The site on this target, a lysozyme inhibitor LprI-like N-terminal domain-containing protein from Hyphomicrobiales, posed a problem of mixed chemistry. Its helices presented aliphatic and aromatic side chains and small glycines right beside carboxylates, amides and arginines, so a binder had to cover nonpolar surface while accommodating the polar groups around it. All structures and binding changes described here were computational predictions, not experimental observations.

The target sequence: MPASPHPCCCSPRLRPPSRKSAPDDCGNAQTQLEINDCVARDYDRADAELNAVWKKAIAEMKSIDADLPPEQSGAADALLKSQRAWIAYRDGQCEAAGFQFVGGSIRGSTVGGCLADLTRKRTAELQTFLETN

The starting design, a 71-residue minibinder: DILERIMEAASNGSHTEQFQAMRLIERILREMDGEDGEALRRLYRRALERSGDEAEAVRIAAEALSEYLNQ

Co-folded model of the target and the binder:
Amino acid sequence: MPASPHPCCCSPRLRPPSRKSAPDDCGNAQTQLEINDCVARDYDRADAELNAVWKKAIAEMKSIDADLPPEQSGAADALLKSQRAWIAYRDGQCEAAGFQFVGGSIRGSTVGGCLADLTRKRTAELQTFLETN
Amino acid sequence: DILERIMEAASNGSHTEQFQAMRLIERILREMDGEDGEALRRLYRRALERSGDEAEAVRIAAEALSEYLNQ
Repeated sequence: MPASPHPCCCSPRLRPPSRKSAPDDCGNAQTQLEINDCVARDYDRADAELNAVWKKAIAEMKSIDADLPPEQSGAADALLKSQRAWIAYRDGQCEAAGFQFVGGSIRGSTVGGCLADLTRKRTAELQTFLETN
Repeated sequence: DILERIMEAASNGSHTEQFQAMRLIERILREMDGEDGEALRRLYRRALERSGDEAEAVRIAAEALSEYLNQ
């Protein structure tokens, strides 16, 4: 599957890369074990991407604070507060998604898909802190 | 102990904690070598296939691995 964005002189993404931005095409998995493994690996990728961007974003906020008097700093604290709130949002949203299934073995894969999706969306949000005007 | 944390999450955790426990036990089992690793992976697969509850399969695998490591 192609992973490239649409061509454009401004490099905006009209649609996300299909292979990297969605669950790792777990629709081809035949058994519950294969589905679970695929979803877990997809979440691992999303989580690793988020952690990499987080390190850069928090470092940028600390750099902003370093240029401010201590009584006027707060960028890193604000971003950290935002991330803690996002974690609570992510877990609550995906918990609710899990309740939509009755006694099903697919509850775990639905929860995992929810977590990966929200994690990738958060990564995109954090990347805006690395962009300058 | 990480296995105790996995068993606790599988037994009493939220849906998201159960998913994280599943993710972790599968990674541990995948990285185990030898015939004992293969036996534990088979045990987990069978528990998953028989159980209508993924959390139960995770708990079974974590308990079996804990018993193996305590020998």

The binder's second helix, carrying positions 15 to 30, made most of the contacts. Its third helix rested against target L33, and E54, on its fourth, reached target Q32 and N36. Each step mutated the best design so far, which I call the parent.

The first step paired E26→D with E54→R, and the design ranked lower. Binder E26 had sat close to the like-charged target D37, while E54 had hydrogen-bonded to Q32 and N36 and leaned on S105. Aspartate retained the negative charge, and arginine put a long cation where an acceptor had been. The variant could not be placed reliably on the target, and the two effects could not be separated.

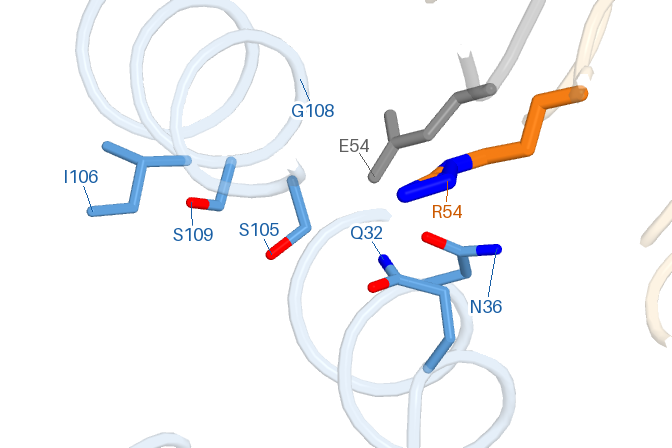
E54→R near target Q32, N36 and S105, with the old side chain gray, the new one orange and target residues blue. Dashes in these pictures mark polar contacts in a single prediction; some don't hold up in repeat predictions, and the text doesn't count them.

E54→A on its own left the ranking essentially unchanged. Alanine gave up the hydrogen bonds to target Q32 and N36 and only grazed the latter, and binder Q20 lost its bond to target Y43. Those bonds apparently contributed little net stability, as is common when water can satisfy the same groups.

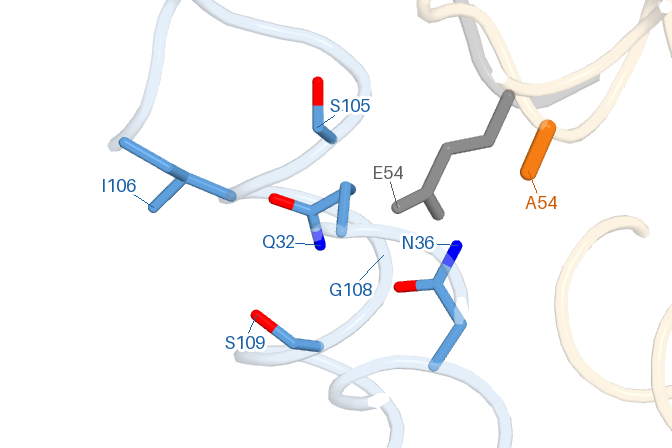
E54→A beside target Q32, N36 and S105.

Q20→R together with E26→R ranked far worse. On paper, arginine at binder position 26 could have paired with target D37, but no dependable bound structure emerged. The mutations also replaced the glutamine that bonded to target Y43 and crowded more positive charge onto a helix already bearing R23 and R30. Either could have been responsible.

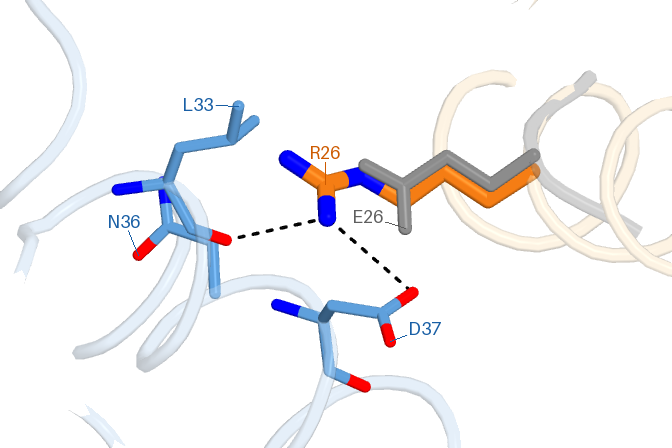
E26→R with target L33, N36 and D37.

With E54→Q, the predicted effect was neutral. The amide kept a hydrogen bond to target N36 but not the contacts with Q32 and S105, and the bond from binder Q20 to target Y43 again disappeared. As with alanine, the charge at position 54 seemed dispensable.

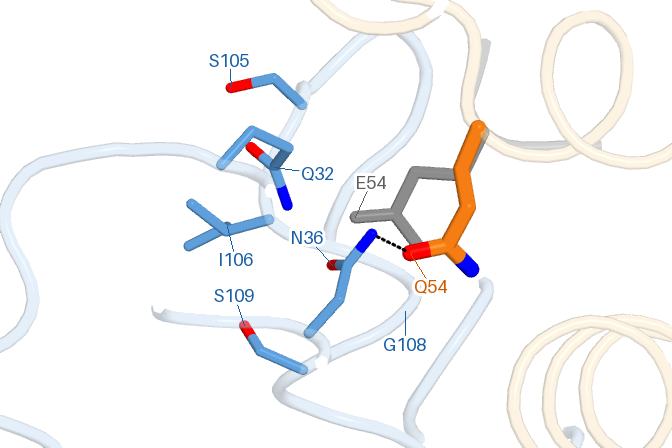
E54→Q among target Q32, N36 and S105.

G52→L, in the loop before the binder's fourth helix, ranked level with the parent. Glycine had brushed target G103, G104 and S105, and leucine merely skimmed the last two, suggesting that the added bulk found nothing to fill. Hydrogen bonds from binder H15 to target E95 and from Q20 to Y43 were also lost.

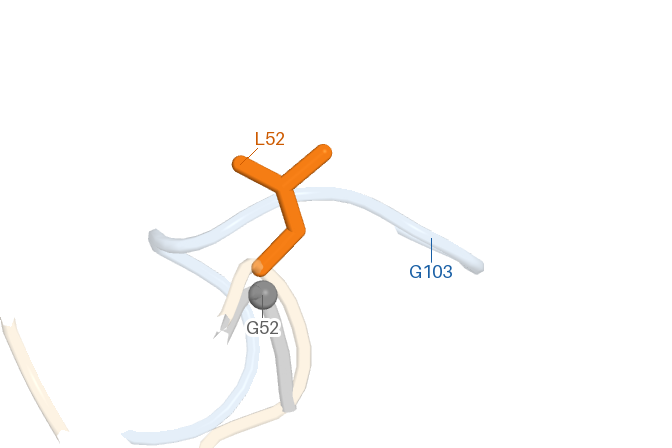
G52→L next to target G103.

The next step combined H15→F and I60→L, with no appreciable change in rank. Binder H15 had lain against target E95, G98, F99 and R107, hydrogen-bonding to E95 through both its ring and its backbone. Phenylalanine preserved the packing and the backbone bond while giving up the ring's polar contacts. Position 60 had no persistent contact with the target before or after.

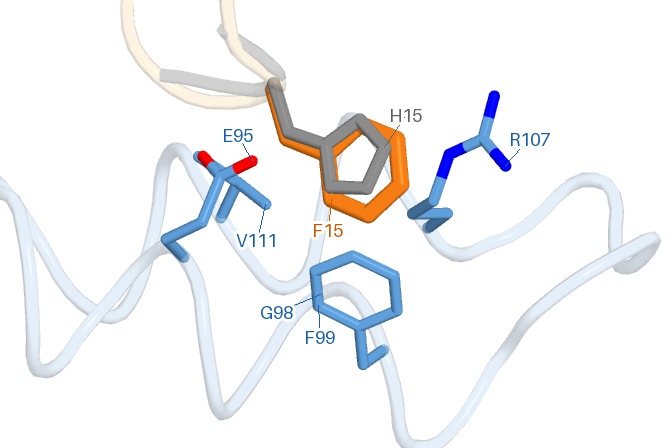
H15→F against target E95, G98, F99 and R107, with the old binder superposed on the new pose.

Taken alone, H15→F also ranked alongside the parent. The phenyl ring covered the same patch and additionally reached target V102. I inferred that a flat ring over G98, where the target had no side chain in the way, served about equally well with or without the imidazole's hydrogen bonds.

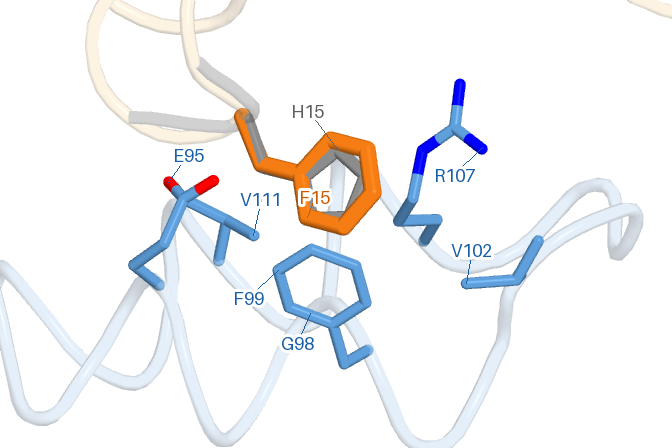
H15→F with target E95, G98, F99, V102 and R107, the old binder overlaid on the new pose.

R23→M was predicted to diminish binding. Binder R23 had laid its aliphatic stem across target A40 and Y43 and ended in a salt bridge to D44. Methionine could imitate the stem but not the charged tip, and the binder's placement became uncertain.

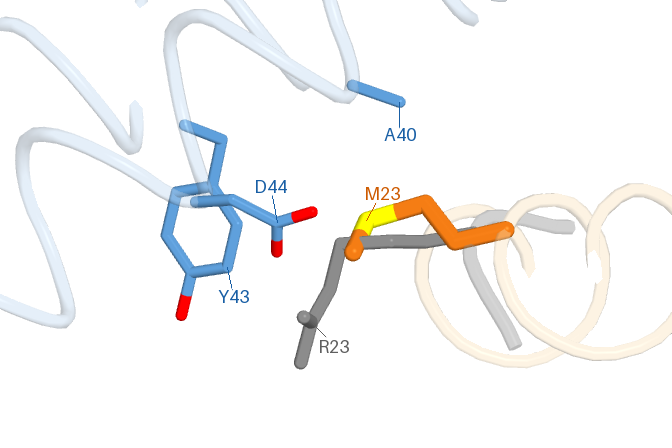
R23→M near target A40, Y43 and D44.

For R23→L, the predicted effect was strongly negative. Shorter and branched, leucine likewise offered nothing to target D44, and no convincing complex was obtained. Hydrophobic character alone evidently could not replace the arginine.

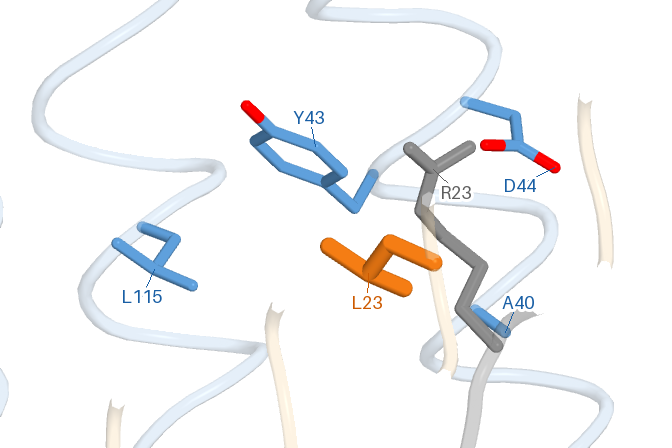
R23→L with target A40, Y43, D44 and L115.

R23→H ranked far lower, again without a trustworthy pose. Histidine is polar, but it is shorter than arginine and mostly uncharged at neutral pH. Together, these substitutions suggested that the stretch from target A40 to D44 called for both reach and positive charge.

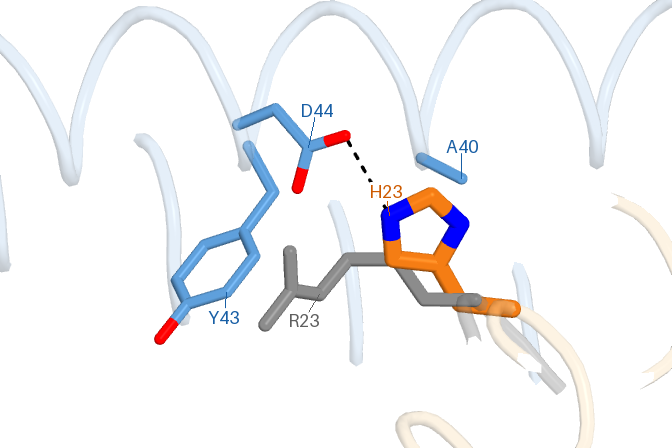
R23→H facing target A40, Y43 and D44.

F19→S with G52→N was predicted to destabilize the complex severely. Binder F19 had occupied a hydrophobic hollow formed by target V39, Y43, V111, G112 and L115, which a small hydroxyl-bearing side chain could hardly fill. The variant had no well-defined binding mode. Losing the ring was the likelier cause, since the loop had tolerated leucine, but the asparagine was not tested separately.

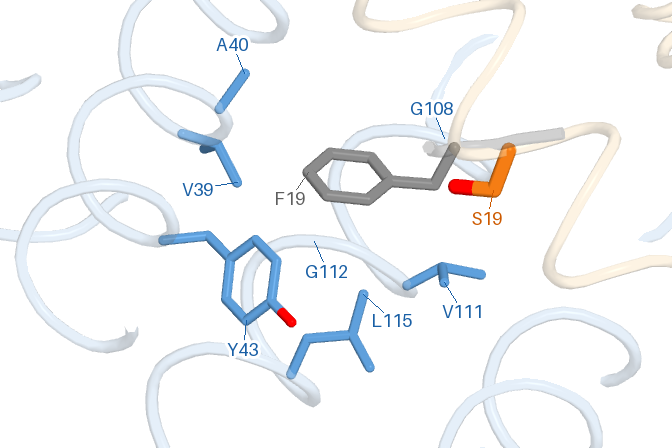
F19→S amid target V39, Y43, V111, G112 and L115.

T16→V ranked higher and became the parent. Binder T16 had packed against target D91 and C94, with its backbone bonded to E95. Valine kept all of this and added packing against E95 and L115, although binder Q20 lost its bond to target Y43. Swapping a hydroxyl for a methyl preserved the branched shape and probably suited the edge of the hydrophobic hollow better.

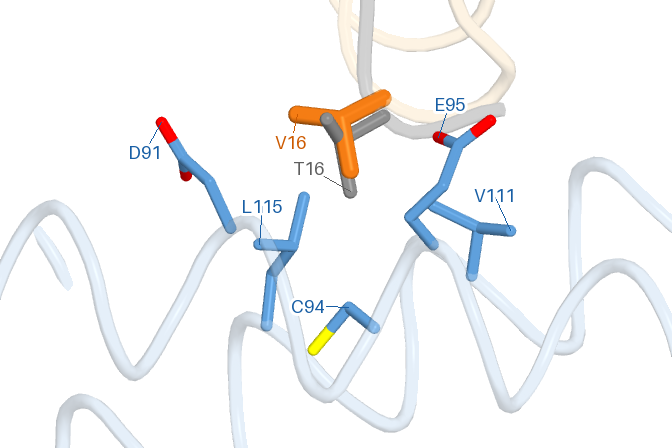
T16→V beside target D91, C94, E95 and L115.

On this new parent, E26→Q made no real difference to predicted binding. Glutamine removed the like-charge encounter with target D37, lay against N36 and hydrogen-bonded to its backbone. The contacts looked more favorable, but the ranking did not reflect that, and the mutation was not kept.

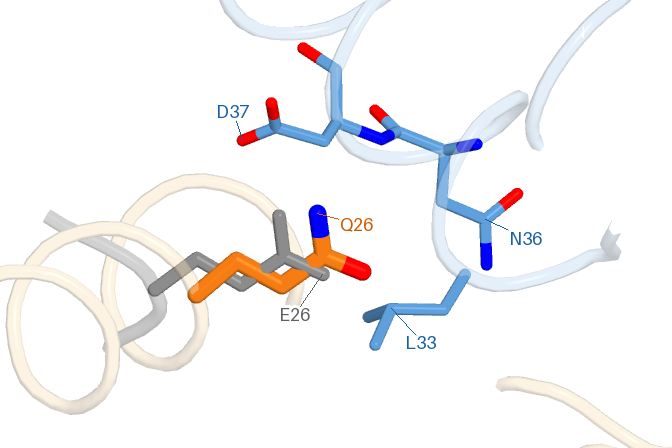
E26→Q near target L33, N36 and D37.

E54→T was predicted to boost binding greatly and was carried forward. In the parent, binder E54 had bonded to target N36 and the backbone of G108. Threonine retained only the N36 bond, and binder H15 lost its bond to the backbone of target E95, so the contacts did not explain the gain. Charge removal alone was an unlikely reason, given the earlier results with alanine and glutamine, though those preceded V16. A compact hydroxyl may simply have met N36 with less flexibility to lose.

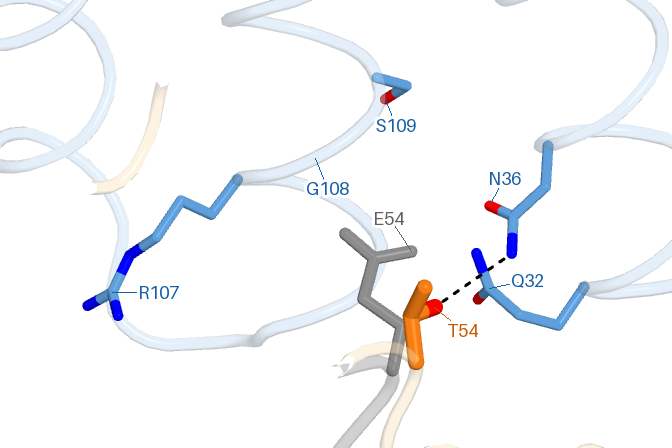
E54→T with target Q32, N36 and G108.

H15→F came next in combination with E26→L, and the pair ranked better, yielding a new parent. Binder F15 kept the histidine's packing and its backbone bond to target E95, while L26 rested on N36 with no charge to repel D37. Elsewhere, binder R30 gained a salt bridge to target D44, Y44 bonded to N36 and L48 reached Q32, while F19 and M22 lost contact with A40. That pattern suggested a small resettling of the interface. Although phenylalanine had been neutral in an earlier background, leucine was never tried alone, so the credit belonged to the pair.

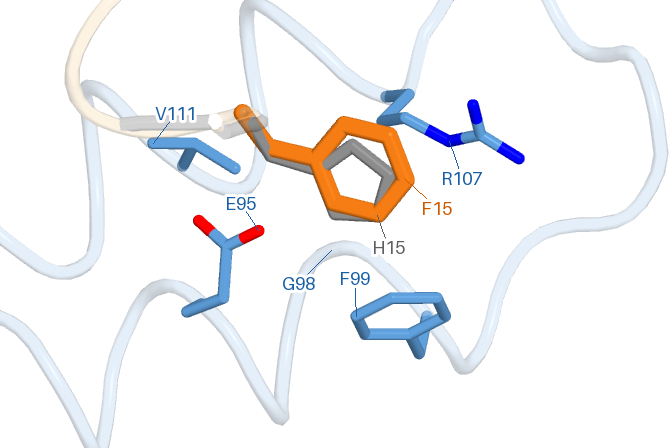
H15→F over target E95, G98, F99 and R107.

M22→Q was predicted to destabilize the complex. Glutamine packed against target N36 as methionine had, and binder F19 regained A40, but both Y44 and T54 of the binder lost their hydrogen bonds to N36. Plausibly the nonpolar methionine had supported that asparagine without disturbing its polar partners, whereas another amide unsettled them.

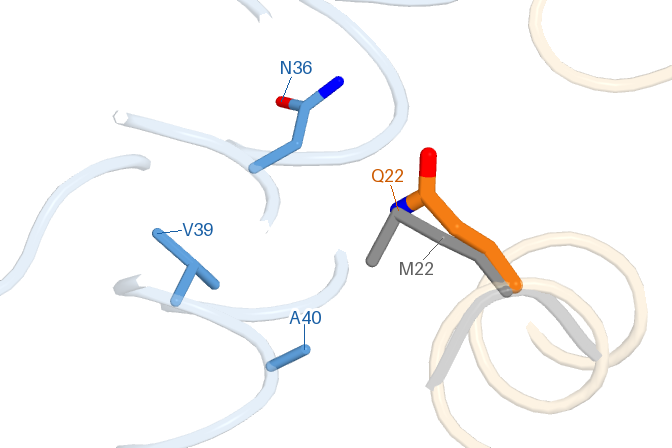
M22→Q beside target N36, V39 and A40.

R23→H combined with L26→F ranked below the parent. This time binder H23 had a defined position against target A40, Y43 and D44, but a hydrogen bond to D44 replaced the salt bridge. F26 spread from target N36 onto D37, and binder Q20 recovered its bond to Y43. The missing ion pair fitted the earlier losses at position 23, though an aromatic ring beside a carboxylate may also have contributed.

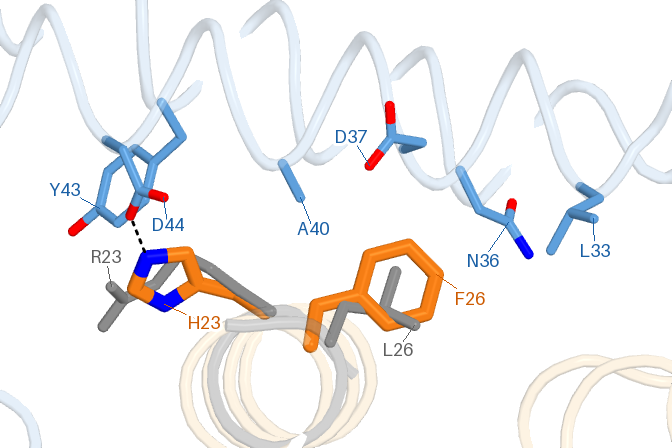
R23→H and L26→F with target N36, D37, A40, Y43 and D44.

The best design overall therefore carried H15→F, T16→V, E26→L and E54→T. It ranked far above the starting design, and its interface was predicted with confidence.

Its sequence: DILERIMEAASNGSFVEQFQAMRLILRILREMDGEDGEALRRLYRRALERSGDTAEAVRIAAEALSEYLNQ

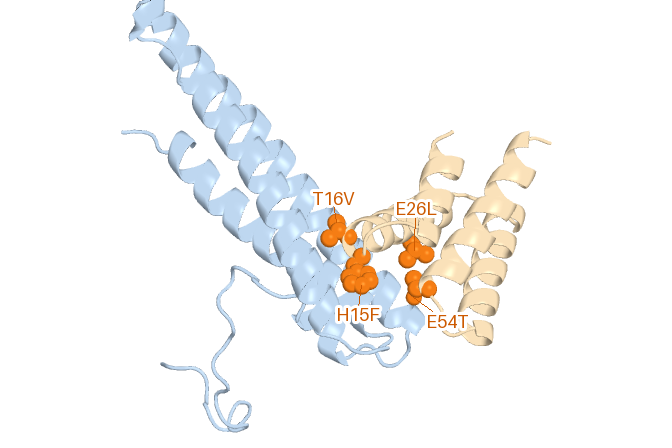
The whole final complex, with the target pale blue, the binder pale orange and the side chains that differ from the start shown as orange spheres.

For this target, the predictions favored a helix with a nonpolar center and well-placed positive charge. That meant binder F19 in the hollow between target V39, Y43, V111, G112 and L115, valine at 16 along its edge, and a flat ring at 15 over target G98 and F99. Arginine at 23 outranked every replacement tried, probably because it both covered target Y43 and paired with D44, while binder R30 bridged to D37 and D44. Around target N36, the preferred arrangement was nonpolar M22 and L26, the latter gained alongside F15, with hydrogen bonds from the binder's T54 and Y44. Binder Y44, R45 and L48 covered target L33 but were never varied.

The predictions argued against removing the charge at 23 or putting an amide at 22 and, less directly, against a small polar residue at 19 or extra arginines at 20, 26 and 54. Bulk at 52 brought no benefit, and the bond from binder Q20 to target Y43 appeared expendable. Good nonpolar fit and a well-placed salt bridge seemed to matter more than accumulating hydrogen bonds.